# Substitutions in an antibody against a bacterial toxin

The antibody covers a toxin surface made of a helix, an acidic turn and a strand rich in isoleucine, with a second helix and nearby loops along one edge.

Toxin sequence: MITYSWNKEKNLLLKKTRDISFEKIVMHIESGDLIDIIQHLNDKKYVNQKILIIDVNNYVYTVPCVINNNEWFFKTIMPNRQFIKKYLGDKNETR

Starting antibody Fv: VH: EVQLVQSGAEVKKPGESLKISCKGSGYSITYGPIGWVRQMPGKGLEWMGIIFPSVGDTRYSPSFQGQVTISADKSITTAYLQWSSLKASDTAMYYCARRIFRRNRGSPILWGQGTLVTVSS VL: DIVMTQTPLSSPVTLGQPASISCRSSQSLVSYSGYNFLSWLQQRPGQPPRLLIYEASNRFSGVPDRFSGSGAGTDFTLKISRVEAEDVGVYYCMQTLKFPYTFGGGTKVEIK

Predicted starting complex, target first:
């Protein structure tokens, strides 16, 4: 069973500035929208951090995350246009 | 063209160890999870577990937790399924399947050819 | 675990006639984003499974249009409009909404 956690002030900031929350990310993870887990891009400095690749309403969001066994600590939520083609396919596809 | 090629059939005795492989070839095989599926003789399909090969994280179905080990070597685009001590009940066909999220909502589009494992005295 | 119940267990069909396969899940397969995480697979004799239908109703590339999927939520149907000899095999529904992923028990389609 996965336990999710995050910084409350960061969550409030994400809600205000990006209209997204860690609670919403949890809902997507628990509902089939976790696409991939990859190494952090700067793995020399962030060896315990991984990046969750999340489908949020047909967009790709990345969630840097510290994973310790079943405890997942979310760092932030970022849209990632570079990953849309890789994970969701060509933009000419329609729903 | 992306393909999953599995190691050959195995005939083993109870108590022996075994490690079978699933190698990807073609474009961009290193992203998305890879899973293992068991089909016992005359039976249906069962998910055993999945691995996210970039980070090595695994998820096992409850009935397979602690019974097998799933691993990957991303440098050679290969996933593995491993037993430390085989039982006769492990006799089955084993498939690897690649779960790619590309508008197909996690449905596997690639399947290996299968590896028949026979465990008998 | 999400239980997938598939009927019938066996479907003998006269060549050229339709076949219909039902799949019911123990809980809704509709994601938070509104997609049905239900797929249909075909396993021909002696072959690995292959994907036919994803998101309940979308044919995968290269799948003949005589195959169609329908349904939503907990009730899904695969139809073959005119069964051909090459359609002999076992058909599985599968959910990928929540791990562990689970299959229906399979439906054997055969020519009578």
């Amino acid at each position: 069973m996965i336990t999710y956690s995050w910084n409350k002030e960061k969550n409030l900031l994400l809600k205000k500035t990006r209209d997204i929350s860690f609670e919403k990310i949890v809902m997507h993870i628990e509902s089939g929208d976790l696409i991939d887990i990859i190494q952090h891009l700067n793995d020399k400095k962030y060896v315990n951090q991984k990046i969750l690749i999340i489908d949020v309403n047909n967009y790709v969001y990345t969630v840097p995350c510290v994973i310790n066994n079943n405890e997942w600590f979310f760092k932030t939520i970022m849209p990632n246009r570079q990953f849309i083609k890789k994970y969701l396919g060509d933009k000419n596809e329609t729903r | 063209e992306v393909q999953l090629v599995q190691s050959g059939a195995e005939v083993k005795k109870p108590g022996e160890s075994l490690k079978i492989s699933c190698k990807g070839s073609g474009y961009s095989i290193t992203y998305g999870p890879i899973g293992w599926v068991r089909q016992m003789p005359g039976k249906g399909l069962e998910w055993m577990g999945i691995i996210f090969p970039s980070v090595g994280d695994t998820r096992y179905s409850p009935s397979f937790q602690g019974q097998v080990t799933i691993s990957a070597d991303k440098s050679i685009t290969t996933a593995y399924l491993q037993w430390s001590s085989l039982k006769a009940s492990d006799t089955a066909m084993y498939y690897c399947a690649r779960r790619i999220f590309r508008r197909n909502r996690g449905s596997p589009i690639l399947w290996g050819q299968g590896t028949l494992v026979t465990v008998s005295s | 675990d999400i239980v997938m119940t598939q009927t019938p267990l066996s479907s003998p069909v006269t060549l050229g006639q339709p076949a219909s396969i039902s799949c019911r899940s123990s809980q809704s397969l509709v994601s938070y984003s509104g997609y049905n995480f239900l797929s249909w697979l075909q396993q021909r004799p002696g072959q690995p499974p292959r994907l036919l239908i994803y998101e309940a109703s979308n044919r995968f590339s290269g799948v003949p249009d005589r195959f169609s999927g329908s349904g939503a939520g907990t009730d899904f149907t695969l139809k073959i409009s005119r069964v051909e000899a090459e359609d002999v095999g076992v058909y599985y529904c599968m959910q990928t909404l929540k791990f562990p992923y689970t299959f229906g028990g399979g439906t054997k389609v055969e020519i009578k």

All structures and outcomes here are computed predictions, and none has been checked by experiment. Residues are numbered sequentially along each chain, and antibody residues are marked heavy or light. Each variant is made from, and compared with, the best design so far.

## Light Y32T

Light Y32, in CDR-L1, lies against toxin K24, M27 and H28, and its backbone hydrogen-bonds to toxin S31. What is the likely effect of threonine here?

Prediction: Likely a large loss in binding. The complex has no reliable modelled arrangement. Threonine is probably too small to cover the helix as the ring does.

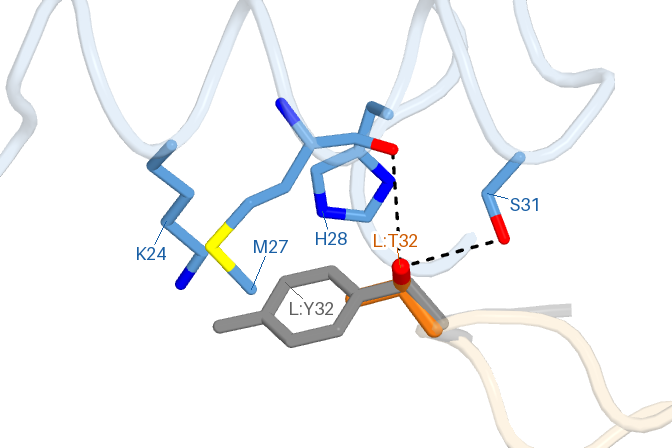
Light Y32T beside toxin K24, M27, H28 and S31, with the old side chain gray, the new one orange and toxin residues blue. Here and below, any dashes link polar atoms that lie close in one sampled model; the text counts only contacts that most of the models share.

## Heavy F101Y

Heavy F101, in CDR-H3, rests on toxin I35. Does tyrosine give the toxin a stronger partner?

Prediction: No, a much weaker one. The antibody cannot be placed with confidence. The added hydroxyl may be hard to accommodate against this nonpolar side chain.

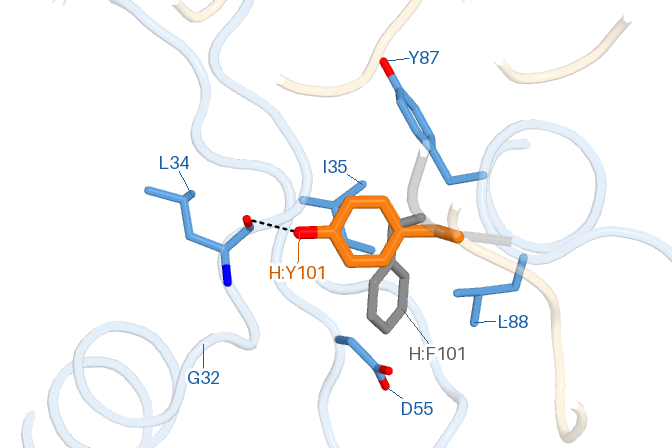
Heavy F101Y near toxin I35, D55, Y87 and L88.

## Light Y32P

If proline replaces light Y32, the ring covering toxin K24, M27 and H28, does binding suffer?

Prediction: Yes, binding is expected to suffer. Proline touches toxin M27, H28 and S31 but loses K24 and the backbone hydrogen bond. Light F37 leaves toxin G32, although light S33 gains a bond to the backbone of toxin N57. Proline's smaller surface and constrained backbone probably both contribute.

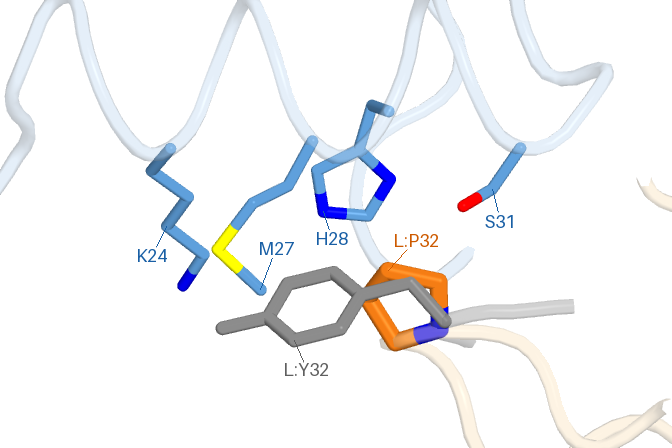
Light Y32P with toxin K24, M27, H28 and S31.

## Light S33I

Light S33, in CDR-L1, hydrogen-bonds to toxin D33. What is isoleucine likely to do?

Prediction: Likely weaken binding. Isoleucine only grazes toxin H28 and N57. Light F37 gains contact with toxin S31, while light Y32 loses toxin K24. Taking a hydrogen-bond donor away from the aspartate is a plausible cause.

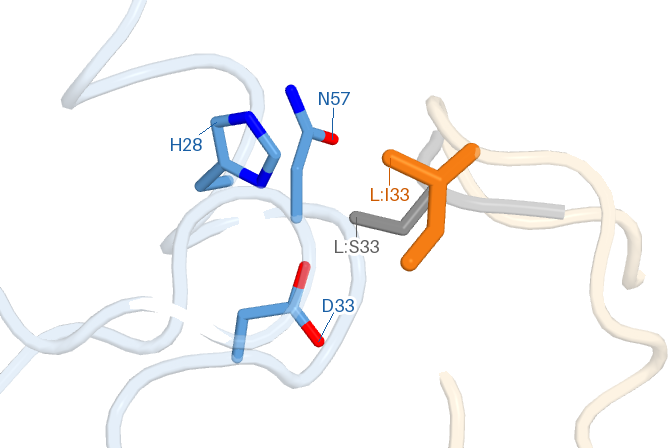
Light S33I near toxin H28, D33 and N57.

## Heavy S54Y

Heavy S54, in CDR-H2, sits against toxin I38. Does tyrosine make a stronger partner than the best design so far?

Prediction: No, a far weaker one. No dependable binding geometry emerges. The loop may run too close to the toxin strand to admit a large ring.

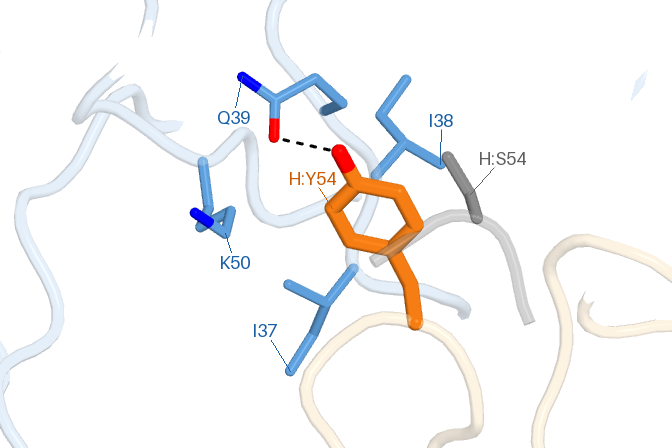
Heavy S54Y beside toxin I37, I38, Q39 and K50.

## Light Y32N

If asparagine takes the place of light Y32 against toxin K24, M27 and H28, does binding suffer?

Prediction: Yes, predicted binding suffers badly, and the antibody's placement becomes uncertain. Like threonine and proline, asparagine lacks the broad aromatic face that this helix seems to favor.

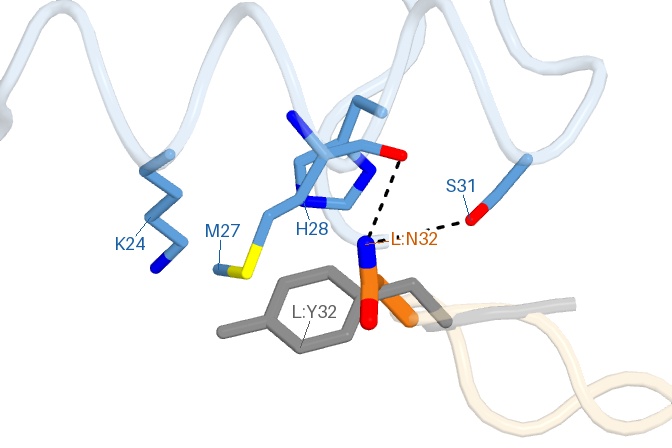
Light Y32N with toxin K24, M27, H28 and S31.

## Light K98D

Light K98, in CDR-L3, only brushes toxin E30. What is the likely effect of aspartate?

Prediction: Likely a large loss in binding. The modelled complex is too uncertain to supply new contacts. Reversing the charge may turn attraction to the glutamate into repulsion, which needs no tight packing to be felt.

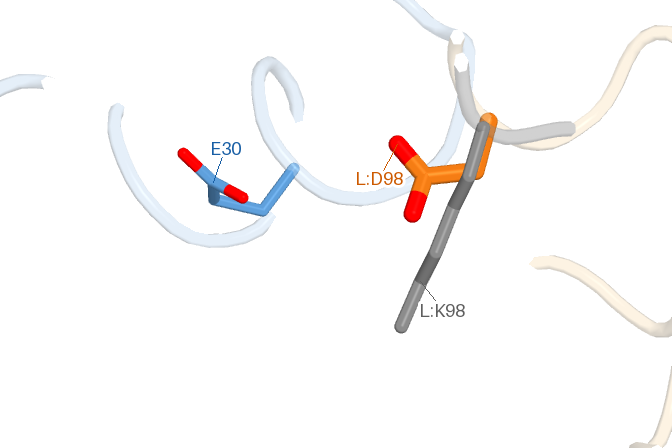
Light K98D near toxin E30, with the variant laid onto the earlier design's pose.

## Heavy R103F

Heavy R103, in CDR-H3, leans on toxin N58 and L88. Does phenylalanine give the toxin a stronger partner?

Prediction: No, a much weaker one, without a trustworthy bound structure. A rigid, neutral ring may suit this edge less than a flexible, positive side chain, given the nearby toxin D90 and E93.

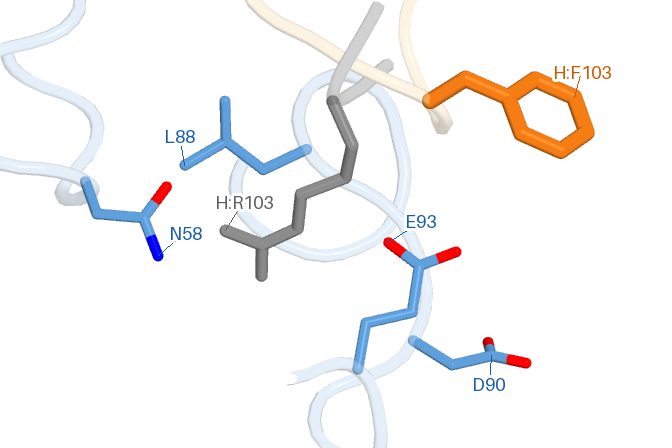
Heavy R103F, laid onto the earlier design's pose, with toxin N58, L88, D90 and E93.

## Heavy Y31N

Heavy Y31, in CDR-H1, contacts toxin K86 and Y87. If it becomes asparagine, does binding suffer?

Prediction: Yes, modelled binding weakens. Asparagine leaves that helix and just reaches toxin D36. Heavy D57 now touches toxin I37, heavy F101 touches toxin Y87, and heavy R105 hydrogen-bonds to toxin N58. These gains apparently cannot replace the ring's packing.

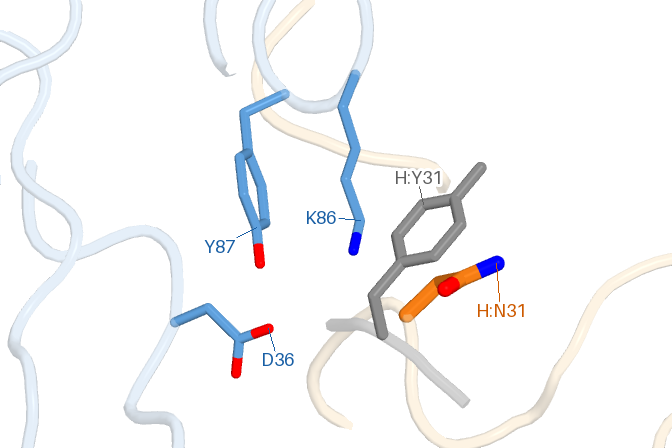
Heavy Y31N near toxin D36, K86 and Y87.

## Light F37R

Light F37, in CDR-L1, lies over toxin G32 in the turn. What is the likely effect of arginine?

Prediction: Likely a large gain in binding. Arginine forms a salt bridge with toxin D33. Pairing with that charge is probably worth more than laying a ring on glycine. Light F37R is carried forward.

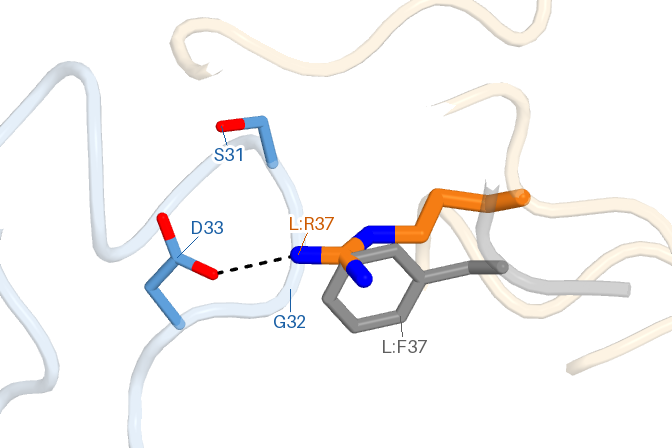
Light F37R beside toxin S31, G32 and D33.

## Heavy F101R

Heavy F101 now touches toxin D33 as well as I35. Does arginine here make a stronger partner?

Prediction: No, a weaker one. Arginine forms a salt bridge with toxin D33, bonds to the backbone of G32 and touches I35 and L88, while heavy R103 loses toxin N58. These contacts do not readily explain the loss. Perhaps another positive charge adds little where light R37 already pairs with the aspartate.

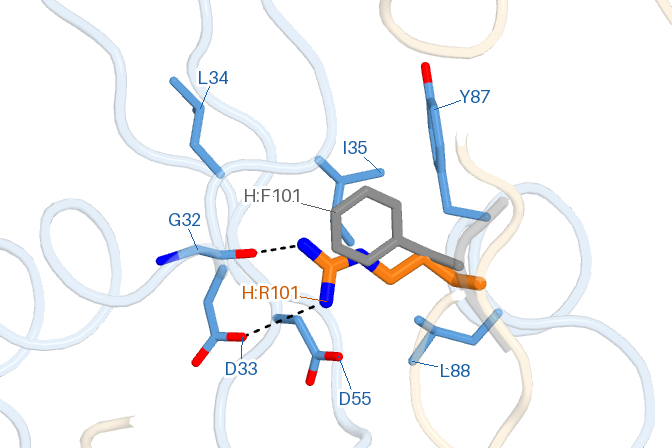
Heavy F101R with toxin G32, D33, I35 and L88.

## Heavy R105Y

Heavy R105, in CDR-H3, skims toxin E93 and T94. If it becomes tyrosine, does binding suffer?

Prediction: Yes, binding is expected to fall. Tyrosine settles against toxin T94, but may give up a loose electrostatic attraction to E93.

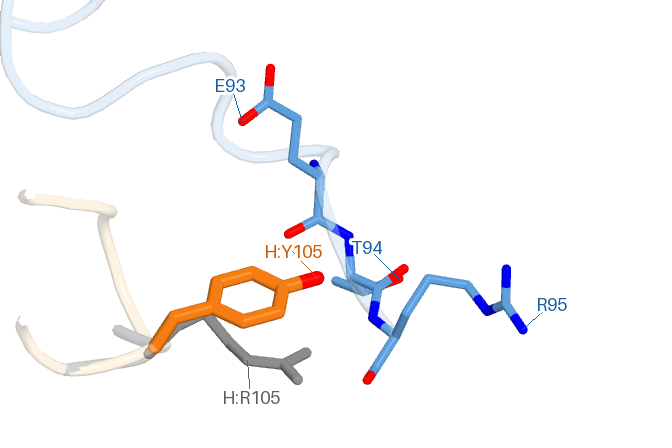
Heavy R105Y near toxin E93, T94 and R95.

## Heavy P108S

Heavy P108, in CDR-H3, has no lasting contact with the toxin. What is serine likely to do?

Prediction: Likely strengthen binding. Serine also stays clear of the toxin, but heavy F101 gains contact with toxin D55, and light S33 hydrogen-bonds to toxin H28. Meanwhile, heavy R102 approaches the like charge of toxin R95, and heavy R103 loses toxin N58. Removing proline may let the loop settle differently. Heavy P108S is carried forward with light F37R.

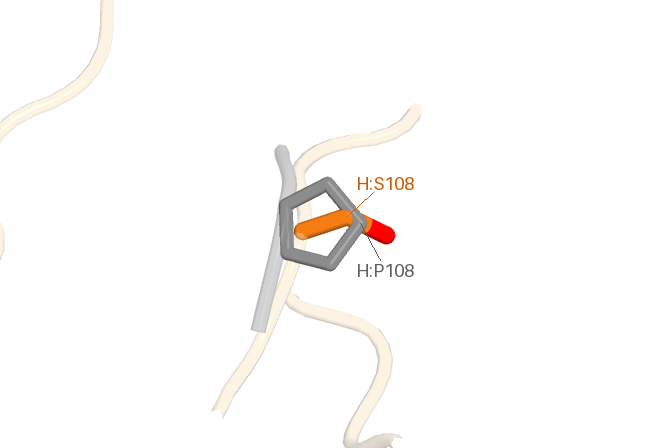
Heavy P108S, with no toxin residue close enough to be drawn.

## Heavy F101R, with heavy S108 in place

Heavy F101 now rests against toxin D33, I35 and D55. In this setting, does arginine give the toxin a stronger partner?

Prediction: No, again a weaker one. Arginine forms salt bridges with toxin D33 and D55, bonds to the backbone of G32 and touches L88, but leaves I35.

Elsewhere, heavy R99 bonds to the backbone of toxin L34 and light S33 to toxin N57. Heavy R102 moves away from the charge of toxin R95, and heavy N104 loses its hydrogen bonds to toxin N58. Taken with the tyrosine variant, this suggests that burying polar groups here costs more than their bonds return.

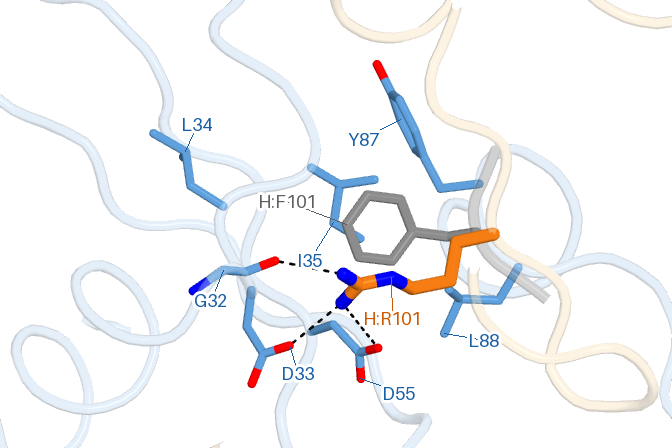
Heavy F101R among toxin G32, D33, I35, D55 and L88.

## Light Y32F

Light Y32 still covers toxin K24, M27 and H28, with its backbone bonded to toxin S31. If it becomes phenylalanine, does binding suffer?

Prediction: No, computed binding holds about steady. All those contacts persist, suggesting that the ring matters and the hydroxyl is dispensable. The best design so far keeps tyrosine.

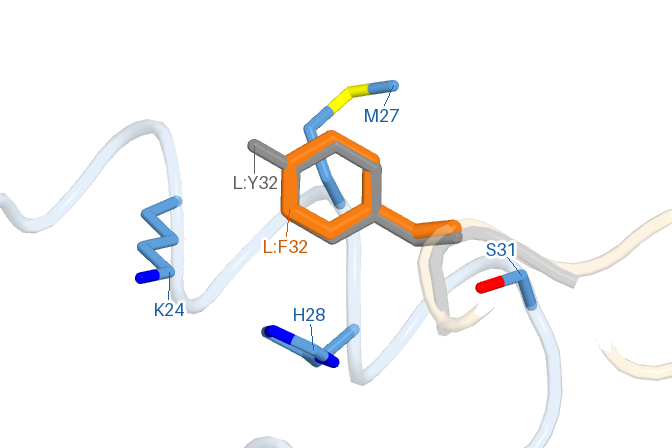
Light Y32F with toxin K24, M27, H28 and S31.

## Heavy R102D

Heavy R102, in CDR-H3, lies against toxin R95, bringing positive charges together. What is the likely effect of aspartate?

Prediction: Likely a large loss in binding. Aspartate forms no salt bridge with toxin R95 and only grazes N58, L88 and T94. Heavy F101 loses toxin D33 and D55, and heavy R103 loses its bond to the backbone of toxin G89, although light S33 gains one to toxin N57. The arginine's packing may help position the loop despite the repulsion.

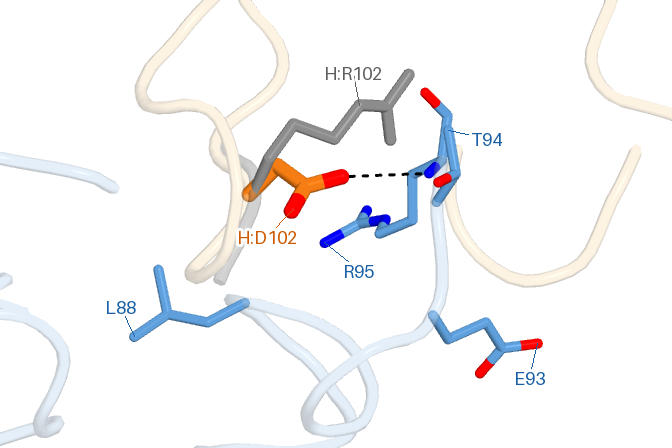
Heavy R102D near toxin L88, E93, T94 and R95.

## Light S31R

Light S31, in CDR-L1, sits against the toxin's own S31. Does arginine make a stronger partner?

Prediction: No, a far weaker one. Arginine keeps that contact and bonds to the backbone of toxin E30. However, heavy F52 loses toxin L34, heavy F101 loses toxin D55, and light S33 loses its bond to toxin H28. The extra bulk may shift how both chains sit.

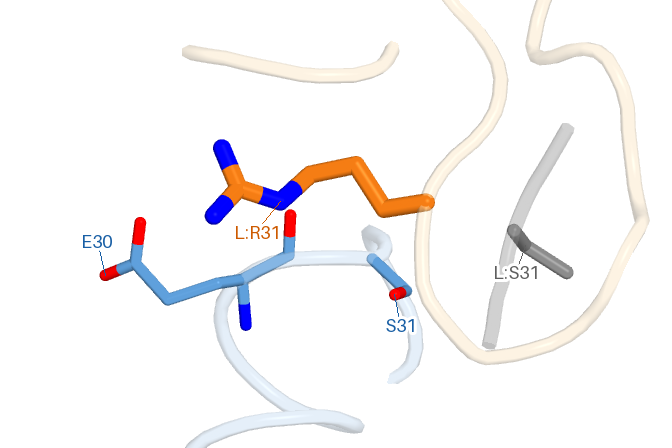
Light S31R beside toxin E30 and S31.

## Light F37R + heavy P108S

The best design overall carries light F37R + heavy P108S and is predicted to bind far better than the start, with a confidently modelled interface.

Final sequence: VH: EVQLVQSGAEVKKPGESLKISCKGSGYSITYGPIGWVRQMPGKGLEWMGIIFPSVGDTRYSPSFQGQVTISADKSITTAYLQWSSLKASDTAMYYCARRIFRRNRGSSILWGQGTLVTVSS VL: DIVMTQTPLSSPVTLGQPASISCRSSQSLVSYSGYNRLSWLQQRPGQPPRLLIYEASNRFSGVPDRFSGSGAGTDFTLKISRVEAEDVGVYYCMQTLKFPYTFGGGTKVEIK

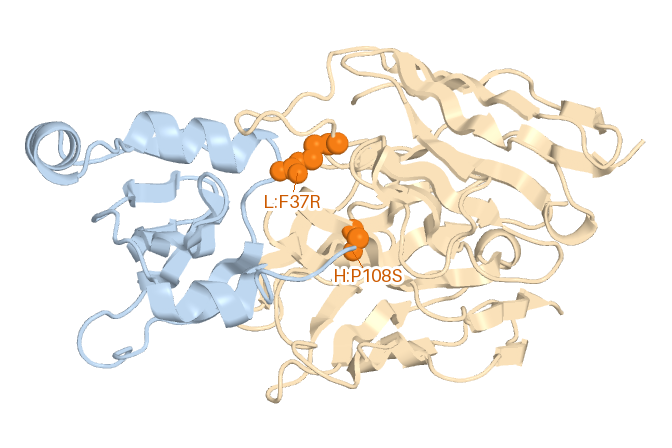
The final complex, with the toxin pale blue, the antibody pale orange and the side chains of light F37R + heavy P108S as orange spheres.

## What this toxin wants from a binder

At the turn, the predictions favor polar partners for toxin D33: arginine at light 37, which also bonds to the backbone of toxin S31 and G32, and serine at light 33. Light L97 adds a backbone bond to toxin G32.

On the helices, they favor aromatic rings: tyrosine or phenylalanine at light 32, and tyrosine at heavy 31. Along toxin L34 to Q39, they favor nonpolar packing by heavy F101 and compact serine at heavy 54. Heavy F52 and V55 also cover this stretch, though neither is varied.

In CDR-H3, they favor serine over proline at heavy 108, and arginine at heavy 102, 103 and 105, facing the toxin's C-terminal region.

The predictions argue against bulk at light 31 or heavy 54, polar groups at heavy 101, loss of the helix-facing rings, and aspartate at light 98 or heavy 102. A new salt bridge or hydrogen bond is best judged together with what the rest of the interface gives up.